Researcher: The target is a bacterial HPt domain-containing protein: MTIVYEIDKELEEIVPAFMNARNKDIELLKNFFAEKNYEEIRSIGHKVKGTAGSYEFMGLSEIGGKMEKAATDHDDASLEKLIVEYEDHVSQIQIKYI

The starting binder is a nanobody: QVQLQESGGGLVQAGGSLRLSCAASGSIVSINEMGWYRQAPGKQRELVAHSFVGGEIFYADSVKGRFTISRDNAKNTVYLQMNSLKPEDTAVYYCNAIQKLGRRRYKAYWGQGTQVTVSS

This is the structural model for those sequences.
Amino acid sequence: MTIVYEIDKELEEIVPAFMNARNKDIELLKNFFAEKNYEEIRSIGHKVKGTAGSYEFMGLSEIGGKMEKAATDHDDASLEKLIVEYEDHVSQIQIKYI
Amino acid sequence: QVQLQESGGGLVQAGGSLRLSCAASGSIVSINEMGWYRQAPGKQRELVAHSFVGGEIFYADSVKGRFTISRDNAKNTVYLQMNSLKPEDTAVYYCNAIQKLGRRRYKAYWGQGTQVTVSS
């Protein structure tokens, strides 16, 4: 299954770095969750929400915002599901430059 | 139109430091992101550091811990502090800015570049 994002081609030189950062966040999120390091999860969620939102990766931005809130609330059940959802989402992204 | 002007390049010994500056002028409203790229002879241009909207900063792995991007919004200027320079950092360094024009519409601007040469 794929999730297609249509992105202005003016962004084509920065989007690979953006995607690389989002992939590195997967392992960080898993490790911080195992450590119950909610502040670091919140920080990643906030970062993803803002940066993905600015590039109009809106599905990804929404997941980031949900992780931020769940981390703020120390909501382990939600965080566990959201981190899986985040990894699945990022792994399925395809970029179509327009 | 937005114009970007880099300065601060030059020749430096390995282990040394340089500070690059890039001033933005013109129609600078809605420029939320600025960054630095570099291009060595015979190589593709690569991203070095970028300041995203919302404050996230990206660094290429090859410069992480050695280079620091910062921004002075009052002067519409972005800086790249380059410490512990290596010969492999030798390149033309380009300033970049991204302006959001509307939903799913962006414009990227580029400076003309400044040469950084790191001798052994």
């Amino acid at each position: 299954m794929t999730i297609v994002y249509e992105i202005d081609k003016e962004l084509e030189e920065i989007v690979p770095a953006f995607m690389n950062a989002r992939n590195k966040d997967i392992e960080l999120l898993k490790n911080f969750f195992a450590e119950k390091n909610y502040e670091e999860i919140r920080s990643i969620g906030h970062k993803v929400k803002g940066t993905a939102g600015s590039y109009e990766f809106m599905g990804l931005s929404e997941i980031g915002g949900k992780m931020e809130k769940a981390a703020t609330d120390h909501d382990d059940a939600s965080l566990e599901k959201l981190i899986v959802e985040y990894e699945d989402h990022v792994s399925q992204i395809q970029i179509k430059y327009i | 139109q937005v114009q970007l002007q880099e300065s601060g390049g030059g020749l430096v010994q390995a282990g040394g430091s340089l500070r690059l500056s890039c001033a933005a002028s013109g129609s600078i409203v809605s420029i939320n992101e600025m960054g630095w790229y570099r291009q060595a002879p015979g190589k593709q241009r690569e991203l070095v550091a970028h300041s995203f909207v919302g404050g996230e900063i990206f660094y290429a792995d090859s410069v992480k811990g050695r280079f620091t991007i910062s921004r002075d919004n009052a002067k519409n200027t972005v800086y790249l502090q380059m410490n512990s320079l290596k010969p492999e950092d030798t390149a033309v360094y380009y300033c970049n800015a991204i302006q959001k024009l509307g939903r799913r519409r962006y414009k990227a601007y580029w400076g003309q570049g400044t040469q950084v040469t790191v001798s052994s």

Where do they meet?

Modeller: On a mostly helical face of the target. Its Leu11, Ile14 and Phe18 form a hydrophobic patch, with Thr51, Ser54 and Tyr55 alongside. Around them lie acidic Asp8, Glu10, Glu13 and Glu56, and basic Arg22, Lys24 and Lys47. Numbering is sequential along each chain, not an antibody scheme. All structures and binding effects here are computed and could be mistaken.

Researcher: Is E56D, in the binder's CDR2, predicted to bind more strongly than the start?

Modeller: No, the two match. The binder's Glu56 forms salt bridges with target Arg22 and Lys47 and a hydrogen bond with Thr51. The shorter aspartate keeps the Arg22 bridge and still lies against Lys47, which seems enough, although a framework bridge to target Lys24 also goes. The starting design stays.

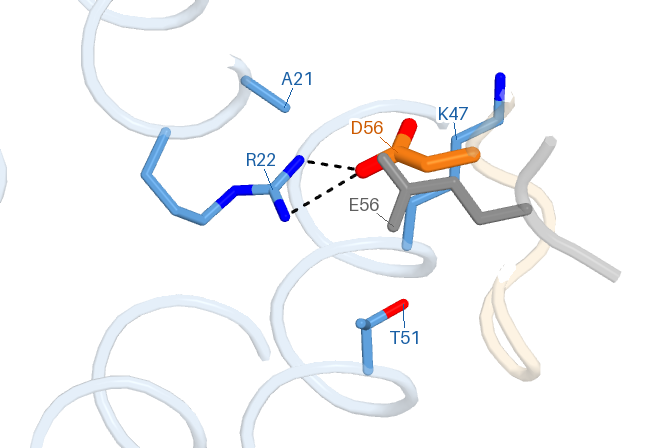
E56D near target Arg22, Lys47 and Thr51, with the old side chain gray, the new one orange and target residues blue. Throughout, dashed lines are the polar contacts of just the one model drawn; a bond that most other predictions lack is treated as absent in the text.

Researcher: How would R103H, in CDR3, alter engagement with the target?

Modeller: Predicted engagement is unchanged. Arginine's salt bridge to the target's Glu56 becomes a hydrogen bond from histidine, so a full positive charge appears unnecessary here.

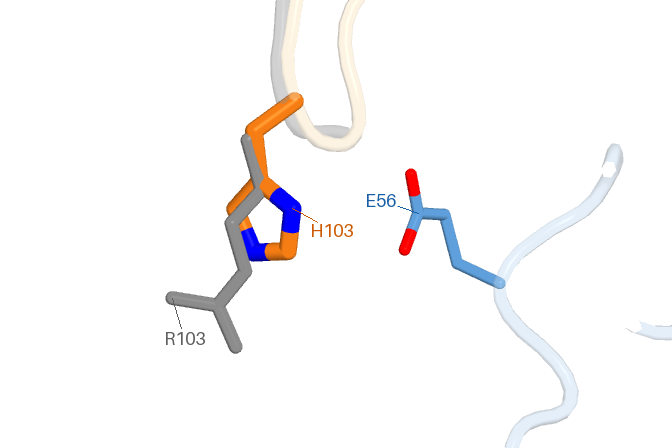
R103H beside target Glu56.

Researcher: What does R105K, in the same loop, do to complex formation?

Modeller: It is predicted to leave it unaffected. Both side chains are positive and only graze target Asp8, so there is little to gain or lose.

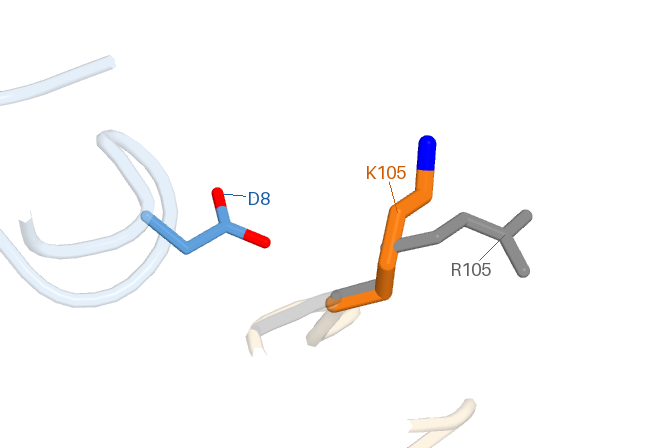
R105K beside target Asp8.

Researcher: Does the binder bind better with Y106R, also in CDR3?

Modeller: No, about the same in the prediction. Like tyrosine, arginine rests against target Asp8 and Leu11, hydrogen bonds to Asp8 through its own backbone, and reaches the backbone of target Ser54. Its long stem and polar tip can apparently stand in for the ring and hydroxyl. Nearby, binder Lys100 loses its salt bridge to target Glu56, while Arg103 settles against that residue.

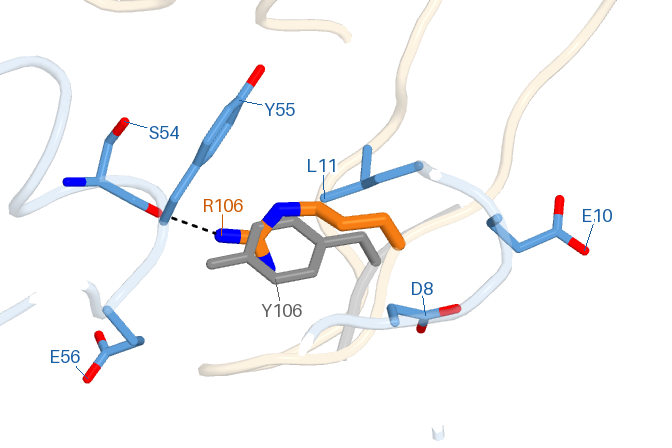
Y106R among target Asp8, Leu11, Ser54 and Glu56.

Researcher: Does E33D/K100Q, spanning CDR1 and CDR3, bring stronger binding?

Modeller: No, predicted binding matches the best design so far. Asp33 keeps the glutamate's hydrogen bond and close fit with target Tyr55, whereas neutral Gln100 gives up lysine's bridge to target Glu56. Binder Val53 gains a hold on Tyr55, while contacts with target Glu13 and Ile14 thin out. These shifts may offset each other, but the two changes cannot be judged separately.

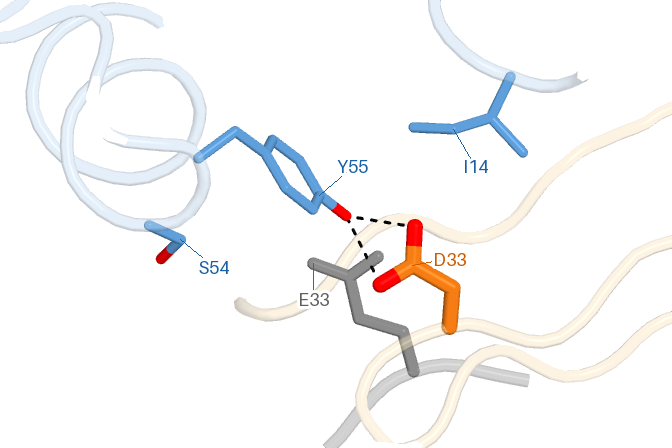
The E33D change near target Ile14, Ser54 and Tyr55.

Researcher: How would K107R, in CDR3, affect engagement?

Modeller: It leaves modelled engagement as it is. Either residue sits at the fringe of the interface, just brushing target Glu10, and the positive charge is preserved.

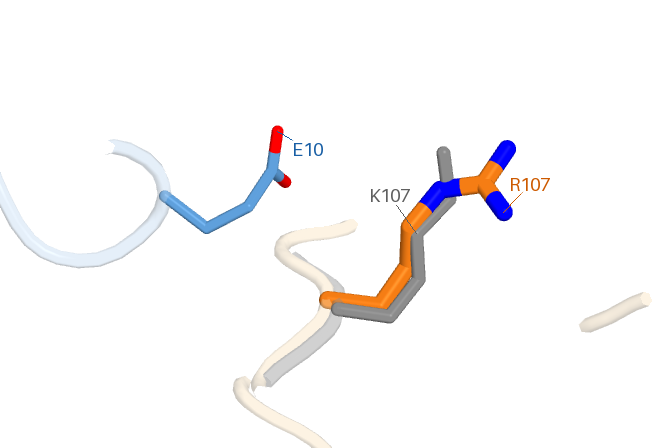
K107R beside target Glu10.

Researcher: What is the outlook for complex formation with R103P?

Modeller: No effect is predicted. Proline cannot make arginine's salt bridge and hardly reaches target Glu56. Together with the histidine result, this suggests that the bridge contributes little and that the loop tolerates a more constrained backbone here.

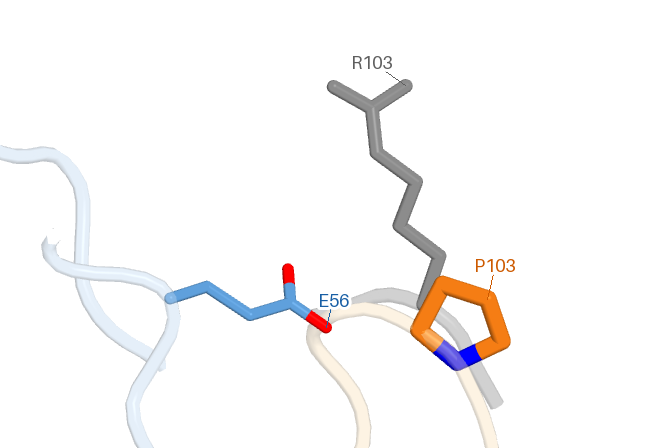
R103P beside target Glu56.

Researcher: Is binding better with K107D?

Modeller: No, it is predicted to be worse. Aspartate, like lysine, has only glancing contact with target Glu10, so the contacts alone don't explain it. Since arginine is tolerated, a plausible cause is the new negative charge near an acidic stretch of the target, as repulsion needs no direct touch. Lys107 stays.

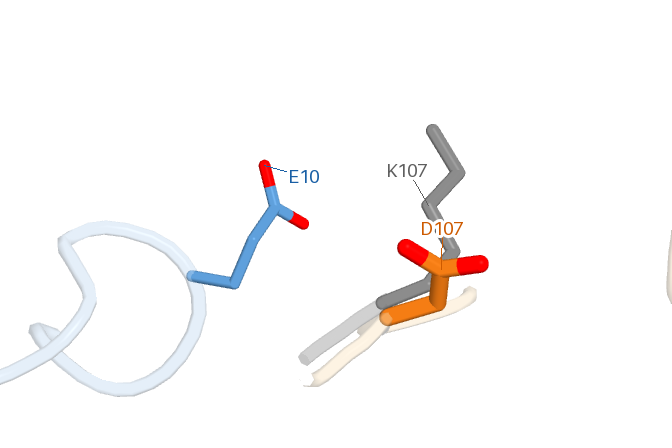
K107D beside target Glu10.

Researcher: Does E56V, back in the binder's CDR2, strengthen binding?

Modeller: No, predicted binding weakens sharply, and the variant has no reliable placement on the target, so its contacts are unknown. Valine is short, branched and uncharged, unable to replace glutamate's bonds to target Arg22, Lys47 and Thr51. Given that aspartate does as well as glutamate, I infer that the negative charge facing this basic patch is what matters. So far the starting design still stands.

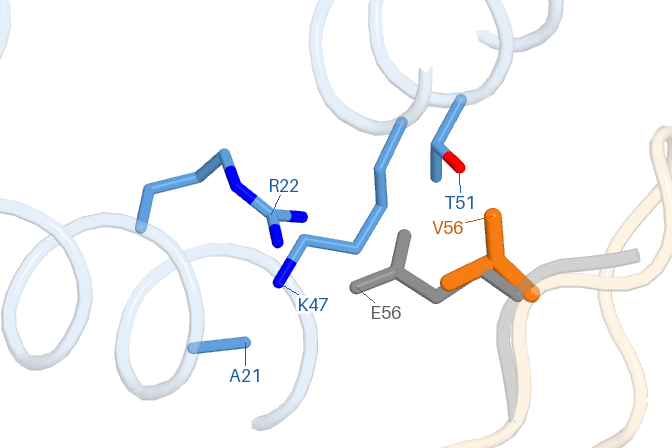
E56V laid onto the earlier design's pose, near target Arg22, Lys47 and Thr51.

Researcher: How would G54S, in the same loop, alter engagement?

Modeller: It strengthens predicted engagement. Glycine makes no lasting contact, whereas serine nestles against target Lys47 and hydrogen bonds to Thr51, which the binder's Glu56 releases. A small polar side chain probably fills unused space without crowding the helix. G54S is carried forward, making this the best design so far.

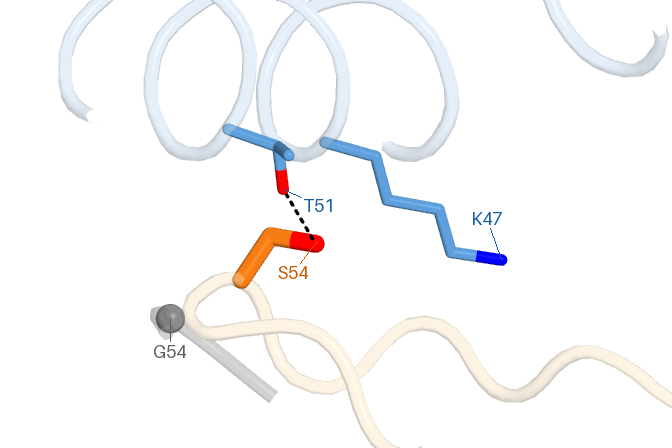
G54S against target Lys47 and Thr51.

Researcher: On that design, what does R103K do to complex formation?

Modeller: It should leave it unaffected, by the prediction. In this complex the binder's Arg103 only skims target Glu56, and lysine does likewise. That fits the earlier tolerance of histidine and proline.

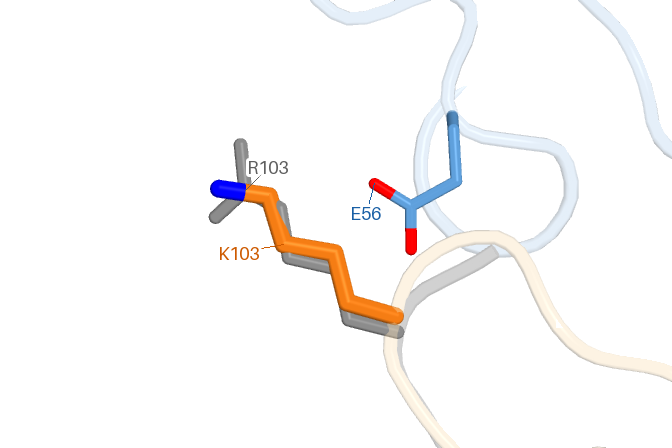
R103K beside target Glu56.

Researcher: Does its neighbour R104K make binding better?

Modeller: No, the computed result is about the same. Both long, positive side chains lie against target Glu56. The lysine variant adds a hydrogen bond to that residue through its own backbone, with no evident benefit, so Arg104 remains.

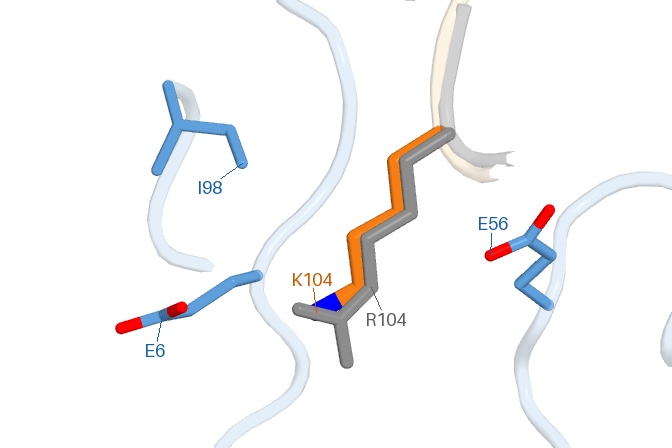
R104K near target Glu6, Glu56 and Ile98.

Researcher: Does S54K, in the binder's CDR2, give stronger binding than the best design so far?

Modeller: No, binding is predicted to be far weaker. Lysine loses serine's contact with target Lys47 and its hydrogen bond to Thr51, and lies against Gly50 instead. Contacts shift elsewhere too, with binder Lys100 letting go of the backbone of target Ser54. A long, positive side chain probably suits neither the space nor the charge near Lys47, where glycine is tolerated and serine helps. Serine stays.

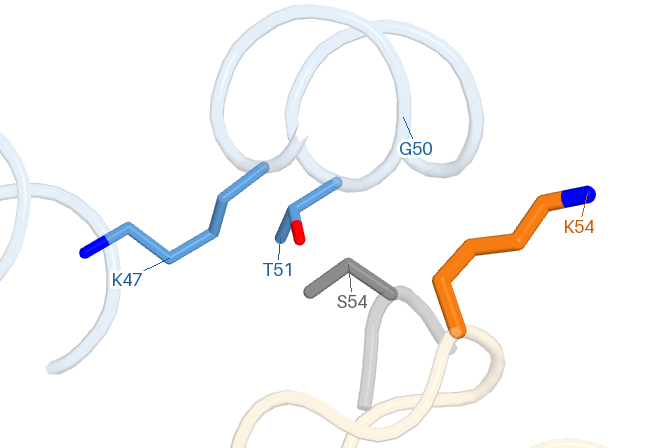
S54K near target Lys47, Gly50 and Thr51.

Researcher: How would H50L, at the start of CDR2, affect engagement?

Modeller: It weakens it in the prediction. Leucine touches target Ile14 just as histidine does, but its neighbours fare less well: binder Leu47 leaves Ile14, and Phe52 leaves target Phe18. The binder's Glu56 regains its bond to Thr51 but comes near target Asp25, a like charge. The flat histidine ring may support the surrounding fit better than a branched side chain, even beside a hydrophobic patch. His50 is kept.

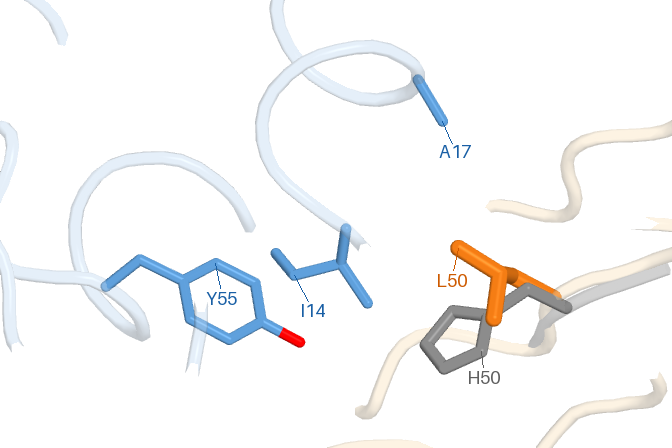
H50L near target Ile14, Ala17 and Tyr55.

Researcher: What about complex formation with R105K, now that the binder carries serine at 54?

Modeller: Again, no effect is predicted. Arginine and lysine both remain at the margin of target Asp8. Binder Lys64 is no longer close to the like-charged target Lys24, but that brings no apparent advantage, and the change is not kept.

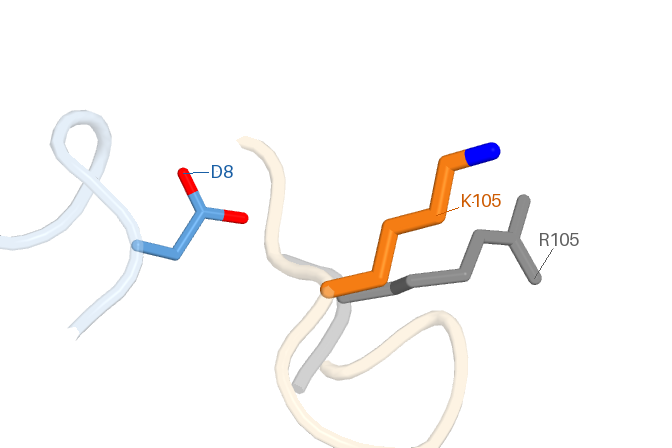
R105K near target Asp8.

Researcher: Does the binder bind better with F52H, in CDR2?

Modeller: Yes, better in the prediction. Phenylalanine spans target Ile14, Phe18, Thr51 and Tyr55. Histidine keeps Thr51 and Tyr55 and adds a hydrogen bond to the target's Ser54. Meanwhile, binder Phe58 takes over Ile14 and Phe18, and the binder's Glu56 bonds to Thr51 again. The smaller, polar ring seems to suit the hydroxyl-rich border of the patch while letting another aromatic cover the hydrophobic part. F52H joins G54S in the best design so far.

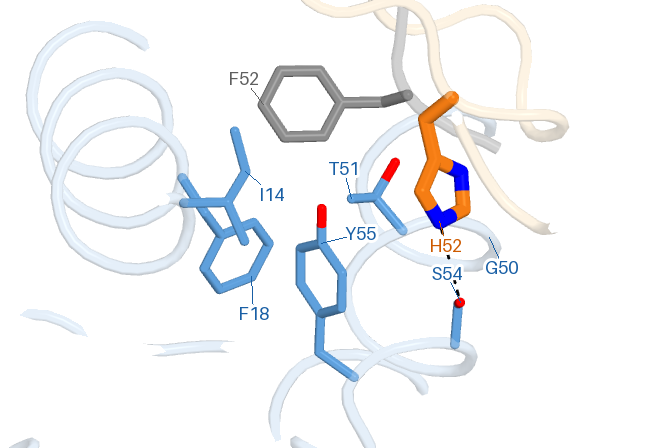
F52H among target Ile14, Phe18, Thr51, Ser54 and Tyr55.

Researcher: Does R104L/Y106H, in CDR3, bring stronger binding than that design?

Modeller: Yes, stronger binding is predicted. In that design Arg104 forms a salt bridge with target Glu6. Leucine gives this up, keeps the backbone hydrogen bond to target Glu56 and rests against that residue. His106 preserves tyrosine's contacts with target Asp8, Leu11 and Ser54, adding a side-chain hydrogen bond to Asp8 and contact with Glu10. Binder Ala108 also closes on Glu10, while His52 moves from target Tyr55 toward Ser54. A snugger fit along this acidic edge may explain the gain, but neither change appears alone, so neither can take the credit. Both are kept.

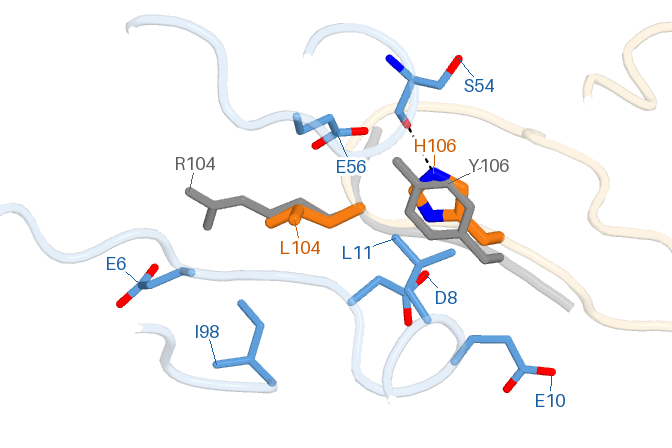
R104L/Y106H near target Glu6, Asp8, Glu10, Leu11, Ser54 and Glu56.

Researcher: Which design is best overall?

Modeller: The one carrying F52H/G54S/R104L/Y106H, which is predicted to bind far better than the start and has a confidently modelled interface: QVQLQESGGGLVQAGGSLRLSCAASGSIVSINEMGWYRQAPGKQRELVAHSHVSGEIFYADSVKGRFTISRDNAKNTVYLQMNSLKPEDTAVYYCNAIQKLGRLRHKAYWGQGTQVTVSS

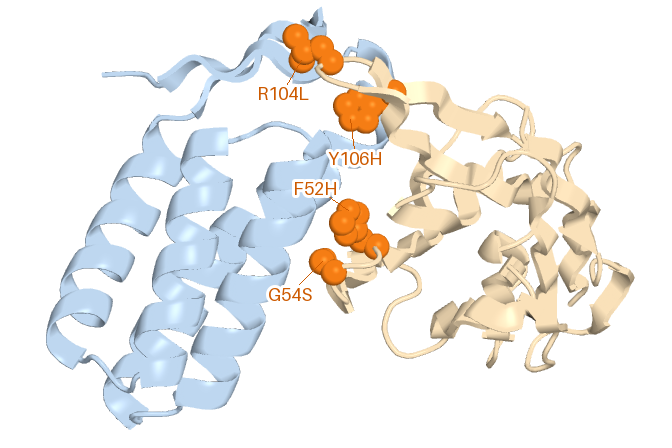
The final complex, with the target pale blue, the binder pale orange and side chains that differ from the start as orange spheres.

Researcher: What does this target want from a binder?

Modeller: The predictions favour a covered hydrophobic patch with well-fitted polar groups around it. The binder's Leu47, His50, Phe58 and Ile98 share target Ile14, with Phe58 extending to Phe18 and Ile98 to Leu11. Binder Glu33 holds target Tyr55, and framework Tyr37, Arg45 and Trp110 surround target Glu13, though these contacts are not tested individually.

In CDR2, they favour an acidic residue at 56 facing target Arg22, histidine at 50, a polar ring at 52 beside target Thr51 and Ser54, and a small serine at 54, which ends up against target Gly50. In CDR3, they favour leucine at 104 together with histidine at 106, along with backbone hydrogen bonds to target Asp8, Glu10 and Glu56. Binder position 103 is permissive, and swapping arginine and lysine at 104, 105 or 107 makes little difference.

On the binder, the predictions argue against replacing the acid at 56 with valine, putting a long positive side chain at 54, trading the ring at 50 for leucine, or placing a negative charge at 107, near the target's acidic edge.